A phenylalanine on one strand of the target, a DUF3850 domain-containing protein from Listeria, sits at the heart of the site considered here, flanked by basic and other aromatic residues. The binder is a nanobody of 124 residues. All structures and binding outcomes below are computational predictions, not measurements.

Target sequence: MCVIRAIHELKTEQAYFSEVWDGKKRFEIRKDDRNFAVDDTLVLREIQHHHYTGNCVLAKITYMTDFMQREGYKVLGIEIIANYSGLHEEYMELVKAIHGGGWRRSVQKEERRTTGNKRQQRRLFPRD

Starting nanobody: QVQLVESGGGLVQPGGSLRLSCAASGFTVENAIMAWFRQAPGKEREGVSWLIGPDGFTTYVDSVKDRFTISRHNANNTVYLQMNMLKPEDTAIYYCAAVDLLEVEEDNYGFQYWGQGTQVTVSS

Computed backbone of the complex, before any changes:
């Protein structure tokens, strides 16, 4: 069975980002304005002084509840997939494509336009 | 006034077991994310186990998976860490930590409350 999993990009302030990066924080509390679901992937992008630093953490949502939360907010339990540093914006799309593509099970990825739409036409190759 | 008080640490031989307790006051453990951390001499504090939500979802750092079990007893407002098959590398000060979900805001959701720690020493 082919299961579509969404990828959600979220900004994370440096102080909380470092705790997730180090594996100390295994949760996120976020307004659900993008329809989070268990097994979806989060791309947590570090920001400092309103700018992306080029660091990100990819995490899988393993648990979700709205218990004791304001309307529209979720507590997301997460499992860290990978940490990336030094990424330019164009390499961010490649990172998302690599980890998003992993769930396609090589089934007709060309037909799915798995990068979501026409915007993911160019291949990005992250290196120094 | 929020307070977390750990107990149950001690000296144990490799392969032994200990159960740590974290008694909470000033908030309800059912309404919180509860966690255990540890800090070995000369090392940074690391997360060990987390318990999230009213249905008690749990996760563990890989090095303790299948050996440690976090649990919650709502009636006495206490969280436990059952530690089995202890190894010398488990030697550390163990800390209980909490995020009270009633107090969380979008911009500030790190662990708010910490206990004083309890020493666990595993040696022959």
């Amino acid at each position: 069975m082919c299961v579509i999993r969404a990828i959600h990009e979220l900004k994370t302030e440096q102080a909380y980002f470092s705790e997730v990066w180090d594996g100390k924080k295994r949760f996120e509390i976020r307004k659900d304005d993008r329809n989070f679901a268990v097994d979806d992937t989060l791309v947590l992008r570090e920001i400092q002084h309103h700018h992306y630093t080029g660091n990100c953490v990819l995490a899988k949502i393993t648990y979700m509840t709205d218990f004791m939360q304001r309307e529209g907010y979720k507590v997301l339990g997460i499992e860290i997939i990978a940490n990336y540093s030094g990424l330019h914006e164009e390499y961010m799309e490649l990172v998302k494509a690599i980890h998003g593509g992993g769930w396609r099970r090589s089934v007709q990825k060309e037909e799915r336009r798995t990068t979501g739409n026409k915007r993911q036409q160019r291949r990005l190759f992250p290196r120094d | 006034q929020v307070q977390l008080v750990e107990s149950g640490g001690g000296l144990v031989q490799p392969g032994g077991s200990l159960r740590l307790s974290c008694a909470a006051s000033g908030f309800t453990v059912e309404n919180a994310i509860m966690a255990w951390f540890r800090q070995a001499p000369g090392k940074e504090r690391e997360g060990v186990s987390w318990l999230i939500g009213p249905d008690g979802f749990t996760t563990y750092v890989d090095s303790v998976k299948d050996r440690f079990t976090i649990s919650r007893h709502n009636a006495n407002n206490t969280v436990y860490l059952q530690m089995n098959m202890l190894k010398p590398e488990d030697t550390a000060i163990y800390y209980c930590a909490a995020v009270d979900l009633l107090e969380v805001e979008e911009d500030n959701y790190g662990f708010q409350y910490w206990g004083q720690g309890t020493q666990v020493t595993v040696s022959s």

Residues are numbered sequentially along each chain, without an antibody numbering scheme. In the starting model, that phenylalanine, the target's F27, meets the binder's I33, V99, Y109 and F111. The binder's CDR2 lies against the target's K24, R26, T62, Y63 and F67, while CDR3 reaches Y16, I29, M68 and Y73. All mutations are in the binder. Each design is made from, and compared with, the best one so far, called the template.

Design 1. I33 in CDR1 rests on the target's F27, and D55 in CDR2 lies against its Y63 and hydrogen bonds to it. What happens with I33F and D55Y together?

Result: The pair is strongly disfavored by the calculation, and no reliable bound structure emerges. A ring at 33 may crowd F27, and a tyrosine at 55 may be too large to reproduce the aspartate's hydrogen bond. Either could be responsible. The starting nanobody remains the template.

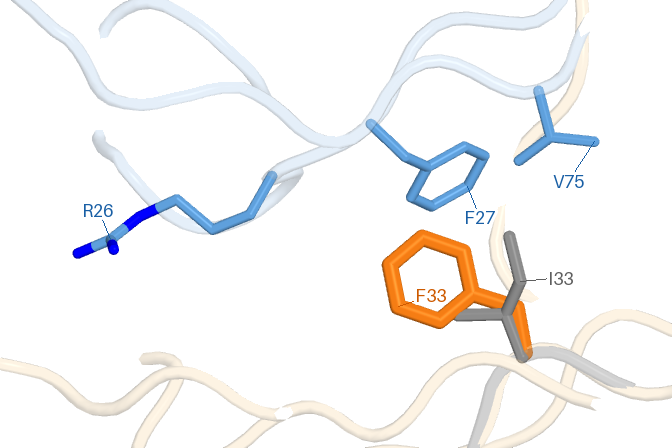
I33F, laid onto the template's pose near the target's R26, F27 and V75, with the old side chain in gray, the new one in orange and target residues in blue. These views use one predicted model apiece and draw its polar contacts as dashes; the text goes by what most predictions agree on, which may be fewer bonds.

Design 2. In CDR3, L101 grazes the target's I29, F67, M68, Q69 and V75, and V104 sits against I29. How does L101G with V104I fare?

Result: This design is predicted to bind much more weakly, with no trustworthy placement on the target, and is dropped. Glycine removes a hydrophobic side chain and frees the backbone, so CDR3 may lose its shape, though the larger isoleucine could also contribute.

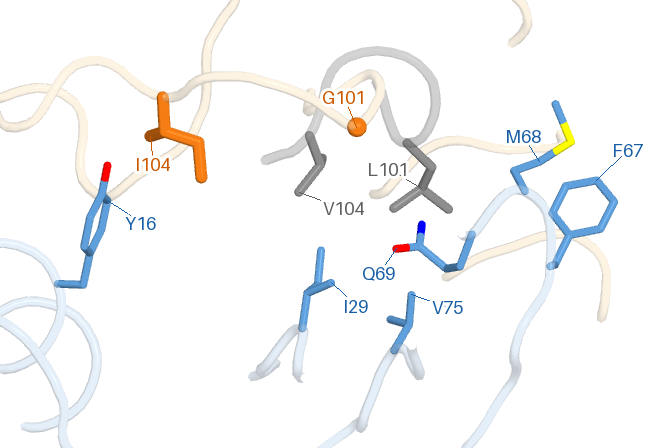
V104I and L101G, laid onto the template's pose beside the target's Y16, I29, F67, M68, Q69 and V75.

Design 3. V99, at the start of CDR3, presses on the target's F27. What does V99Q do?

Result: The calculation strongly disfavors it and cannot settle on a complex. Glutamine is longer than valine and ends in an amide that needs hydrogen-bond partners, which a phenyl ring supplies poorly. The position probably calls for something compact and nonpolar, and V99 stays.

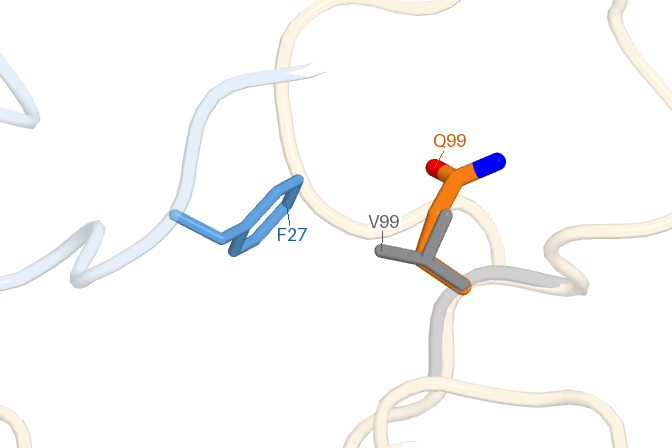
V99Q, laid onto the template's pose next to the target's F27.

Design 4. The binder's V104 makes a hydrophobic contact with the target's I29. What is the effect of V104R?

Result: The mutant is predicted to bind more tightly and becomes the template. R104 hydrogen bonds to the target's Q69, although it also brings a positive charge near R70. Elsewhere, the binder's framework residue E44 no longer lies close to the like-charged target D22. With such mixed contacts the cause is uncertain. The gain may owe as much to removing valine, whose branched side chain restricts a loop's backbone, as to adding arginine.

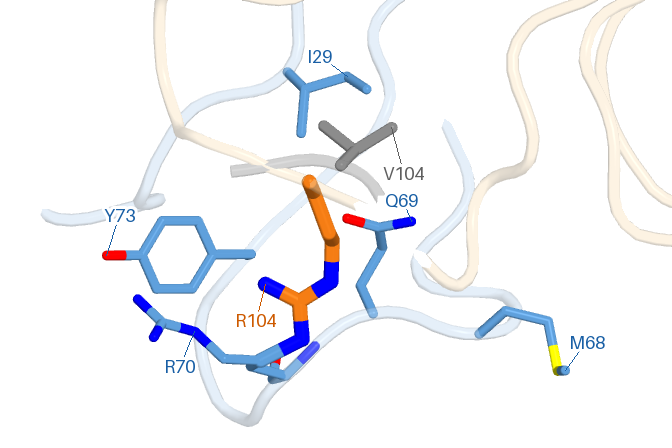
V104R, with the target's I29, M68, Q69, R70 and Y73.

Design 5. G110 in CDR3 has only a glancing contact with Y16, on a helix of the target. What follows from G110T?

Result: Predicted binding is weaker, so the glycine is kept. T110 does lie against Y16, and the contacts alone do not explain the loss. Glycine can adopt backbone angles that threonine cannot, and the loop may need that freedom here.

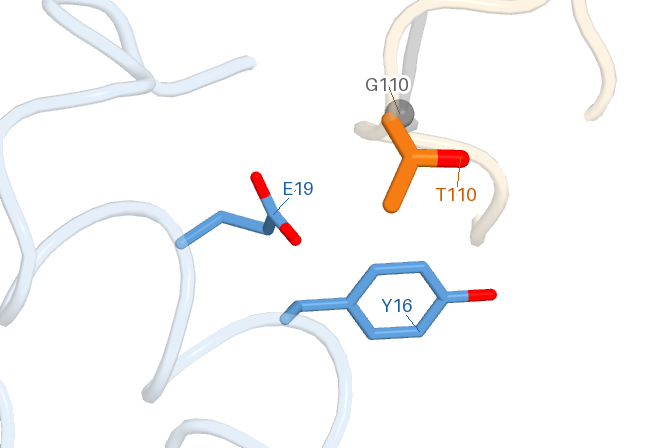
G110T, with the target's Y16 and E19.

Design 6. The binder's R104 hydrogen bonds to the target's Q69 and sits near R70, which the binder's E106 now just brushes. How does R104H with E106D compare?

Result: The calculation rates it about level with the template, which is retained. H104 keeps a hydrogen bond to Q69 and leans on both Q69 and I29, while D106 only skims I29. The binder's E44 is again close to the target's D22. This part of CDR3 seems to accept different polar side chains, although opposing effects could be cancelling.

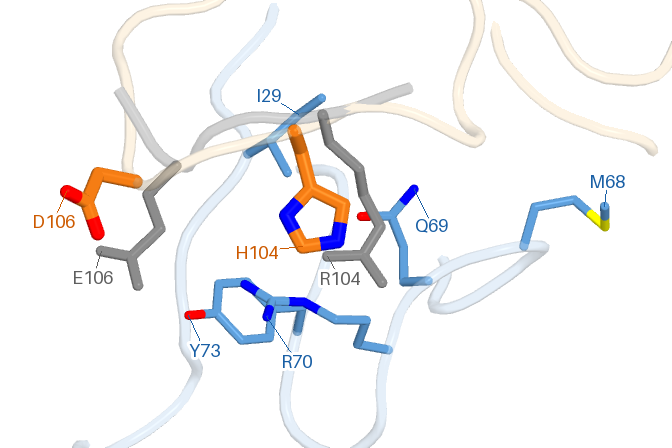
R104H and E106D, with the target's I29, M68, Q69, R70 and Y73.

Design 7. In CDR2, F57 covers the target's T62 and Y63, and T59 lies against R26. What comes of F57I and T59E?

Result: Binding is predicted to be far weaker, the model finds no convincing pose, and neither mutation is kept. A glutamate near an arginine looks attractive, but nothing here shows that a salt bridge forms. Isoleucine lacks the flat face that phenylalanine offers Y63, which may matter, though the two mutations cannot be separated.

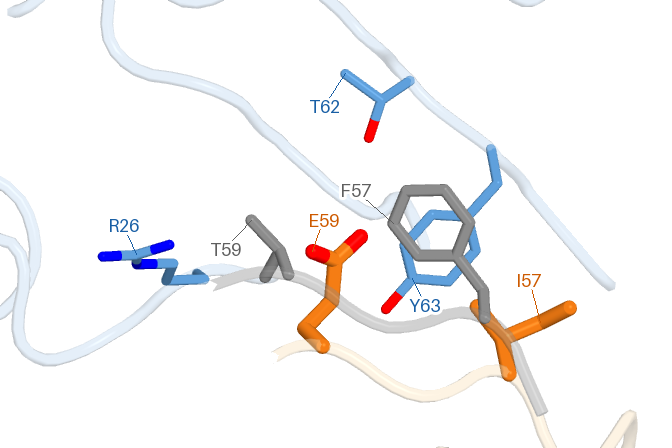
F57I and T59E, with the target's R26, T62 and Y63.

Design 8. The binder's D55 touches and hydrogen bonds to the target's Y63, while R104 bonds to Q69 near R70. What happens with D55T and R104K?

Result: The combination is heavily disfavored by the calculation, which leaves the binding mode unresolved, and the template is unchanged. Lysine preserves the charge at 104, whereas threonine removes a carboxylate well suited to a tyrosine hydroxyl. Since design 1 also replaced D55 and fared similarly, suspicion falls on that loss, but neither design isolates it.

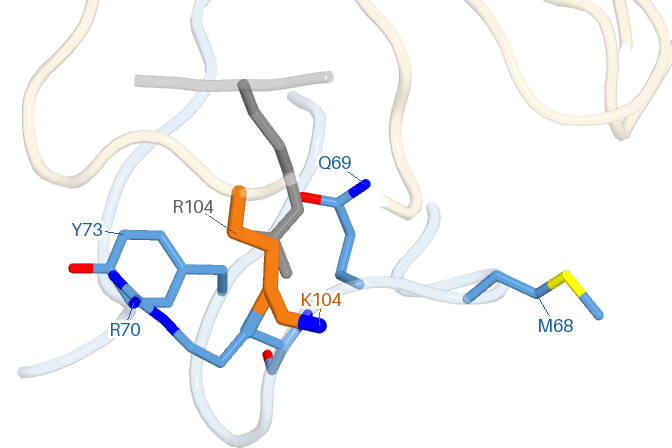
R104K, with the target's M68, Q69, R70 and Y73.

Design 9. R104 in the binder has both a hydrogen-bond partner, the target's Q69, and a like-charged neighbor, R70. What does R104A do on its own?

Result: Predicted binding is essentially unchanged, and the template keeps R104. A104 makes only faint contact with I29. The arginine's hydrogen bond is therefore dispensable in the model, perhaps because repulsion from R70 offsets it. This fits the idea that the gain in design 4 came from giving up valine.

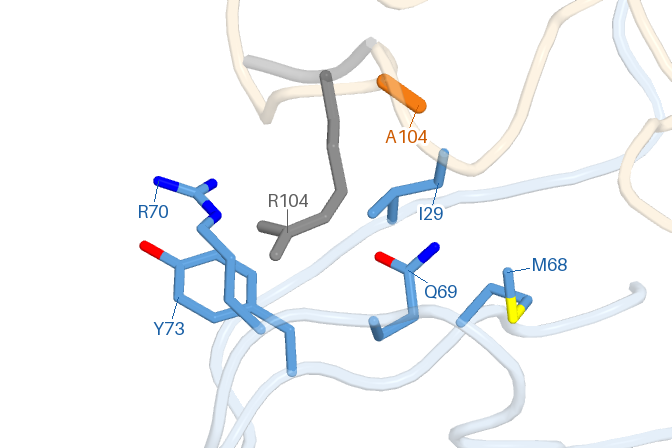
R104A, with the target's I29, M68, Q69, R70 and Y73.

Design 10. The binder's L101 lightly touches the target's I29, V75 and the loop from F67 to Q69, and R104 bonds to Q69. How does L101A with R104W fare?

Result: It is predicted to bind much more weakly, yields no dependable complex and is set aside. Both designs that shorten L101 lose the pose, so the leucine may support CDR3 more than its light contacts suggest. Both also place a large hydrophobic residue at 104, however, which is another possible cause.

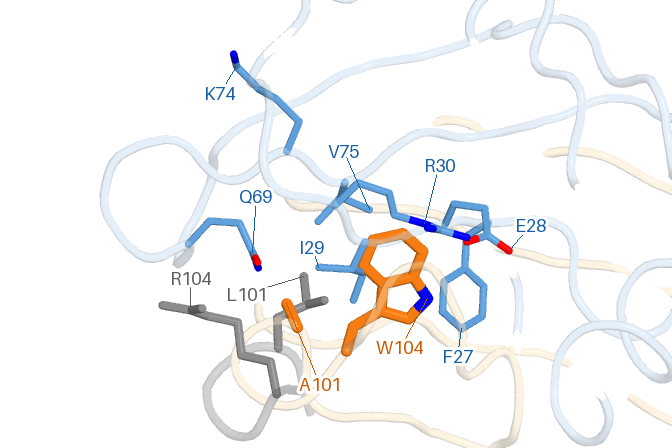
R104W and L101A, laid onto the template's pose among the target's F27, E28, I29, R30, Q69, K74 and V75.

Design 11. F111, late in CDR3, sets its ring against the target's F27. What is the effect of F111L?

Result: The calculation disfavors the leucine, and F111 is retained. L111 still contacts F27, so the contact list does not account for the drop. A smaller, nonaromatic side chain probably covers the ring less well.

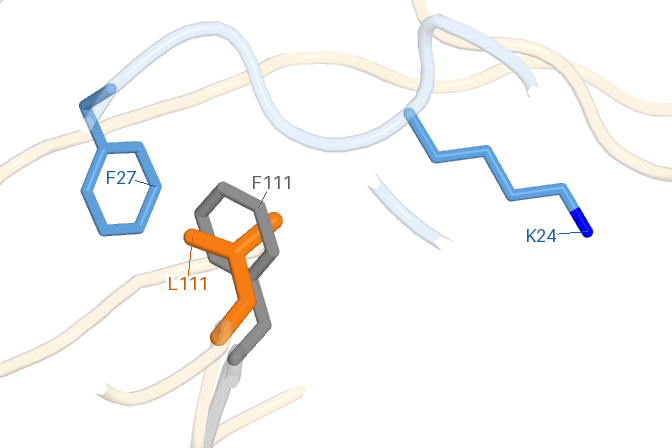
F111L, with the target's K24 and F27.

Design 12. P54 in CDR2 nestles against F67, on a loop of the target. What follows from P54M?

Result: This mutant is predicted to bind more weakly and is not carried forward. M54 still meets F67, and the binder's L101 even gains a backbone hydrogen bond to the target's Q69. The cost may lie in the CDR2 turn, which proline stiffens and methionine leaves flexible.

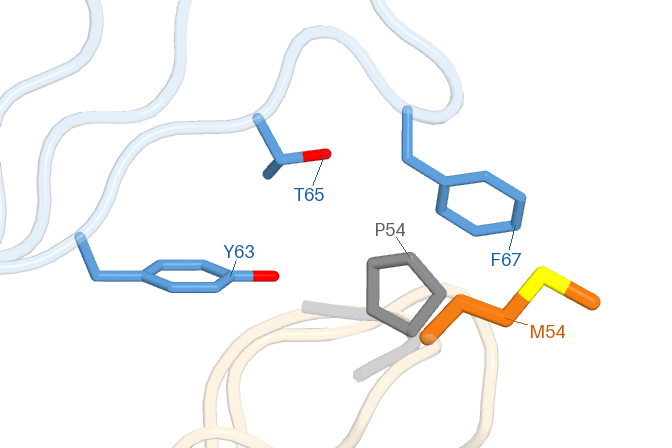
P54M, with the target's Y63, T65 and F67.

Design 13. In the current template, the binder's Y109 only grazes the target's Y16, K25 and F27, and R104 bonds to Q69 near R70. What happens with R104A and Y109F?

Result: The pair is favored by the calculation and forms the new template. F109 settles on the target's helix at A15 and Y16, while A104 just reaches I29. Elsewhere, the binder's N31 gains contact with the target's F67, E106 with R30, and D107 with Y16. Because R104A alone was neutral, Y109F is the likely source of the gain. Without its hydroxyl, the ring can probably lie on a nonpolar patch with no polar group to bury.

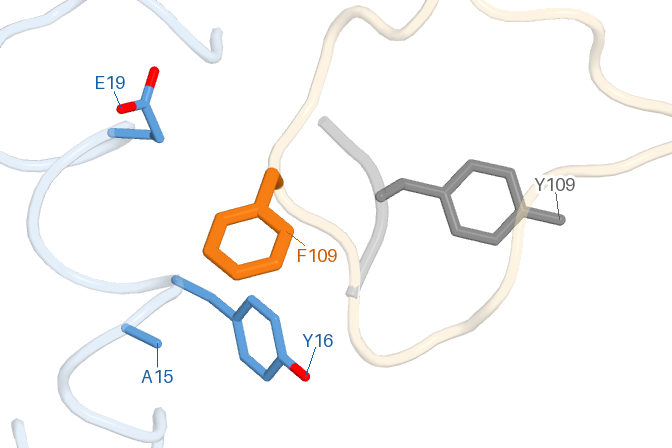
Y109F, with the old binder laid onto the new pose, beside the target's A15, Y16 and E19.

Design 14. I52 in CDR2 contacts the target's Y63, and L102 in CDR3 rests on M68. How does I52F with L102E compare?

Result: Tighter binding is predicted, and both mutations enter the template. F52 spans the target's F27, Y63 and G77, while E102 stays against M68. The binder's E106 also comes to lie on I29, and N108 on F27. Glycine has no side chain, so G77 plausibly leaves a hollow between the target's rings that phenylalanine fills better than isoleucine. Glutamate may meet M68 with its methylene groups while its charge faces water. Neither mutation is tested alone, so the credit cannot be divided.

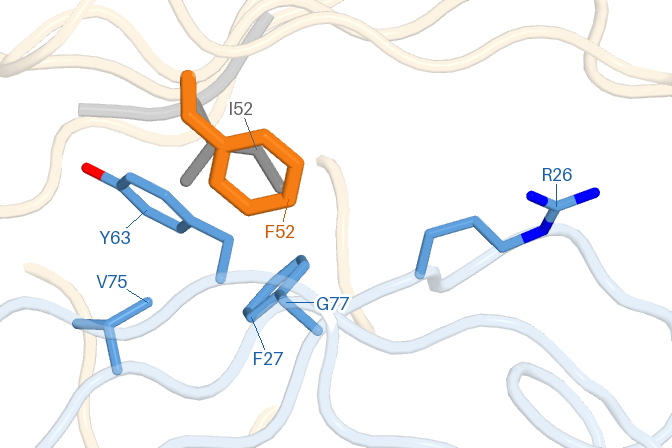
I52F, with the target's R26, F27, Y63, V75 and G77.

Design 15. The binder's P54 continues to sit against the target's F67. What does P54V do?

Result: It is strongly disfavored by the calculation, and the proline stays. V54 keeps the contact with F67, as methionine did, so touching that ring is not enough. Both results suggest that proline contributes by shaping the CDR2 backbone.

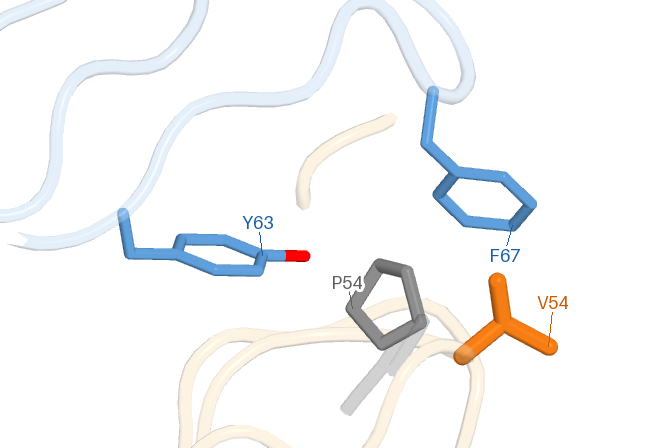
P54V, with the target's Y63 and F67.

The best design overall is design 14, which differs from the start by I52F, L102E, V104A and Y109F. It is predicted to bind far more tightly than the starting nanobody, though its modelled interface carries only moderate confidence.

Final nanobody: QVQLVESGGGLVQPGGSLRLSCAASGFTVENAIMAWFRQAPGKEREGVSWLFGPDGFTTYVDSVKDRFTISRHNANNTVYLQMNMLKPEDTAIYYCAAVDLEEAEEDNFGFQYWGQGTQVTVSS

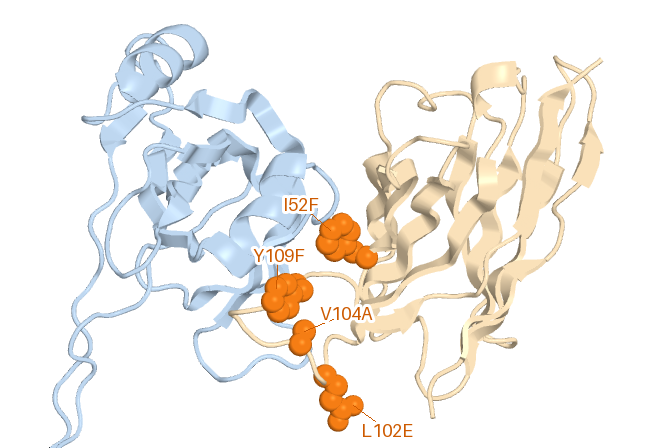
The whole final complex, with the target in pale blue, the binder in pale orange and the side chains that differ from the start as orange spheres.

The predictions favor a binder that surrounds the target's F27 with nonpolar side chains: compact ones at 33 and 99, and phenylalanine at 111 and probably at 52, where the ring also reaches Y63 and G77. They favor another phenylalanine at 109, against the target's A15 and Y16. In CDR2, the best design keeps W50 on the target's K24 and R26, P54 on F67, D55 hydrogen bonded to Y63, and F57 over T62 and Y63. Position 104 is more permissive, accepting alanine or arginine in preference to valine, and 102 tolerates glutamate, at least alongside F52.

The calculations argue against glutamine at 99, leucine at 111, and replacing P54 or G110, even when the new side chain still touches the target. On less direct evidence from paired mutations, they also discourage enlarging I33, shortening L101, placing a bulky hydrophobic residue at 104, or changing D55, F57 or T59.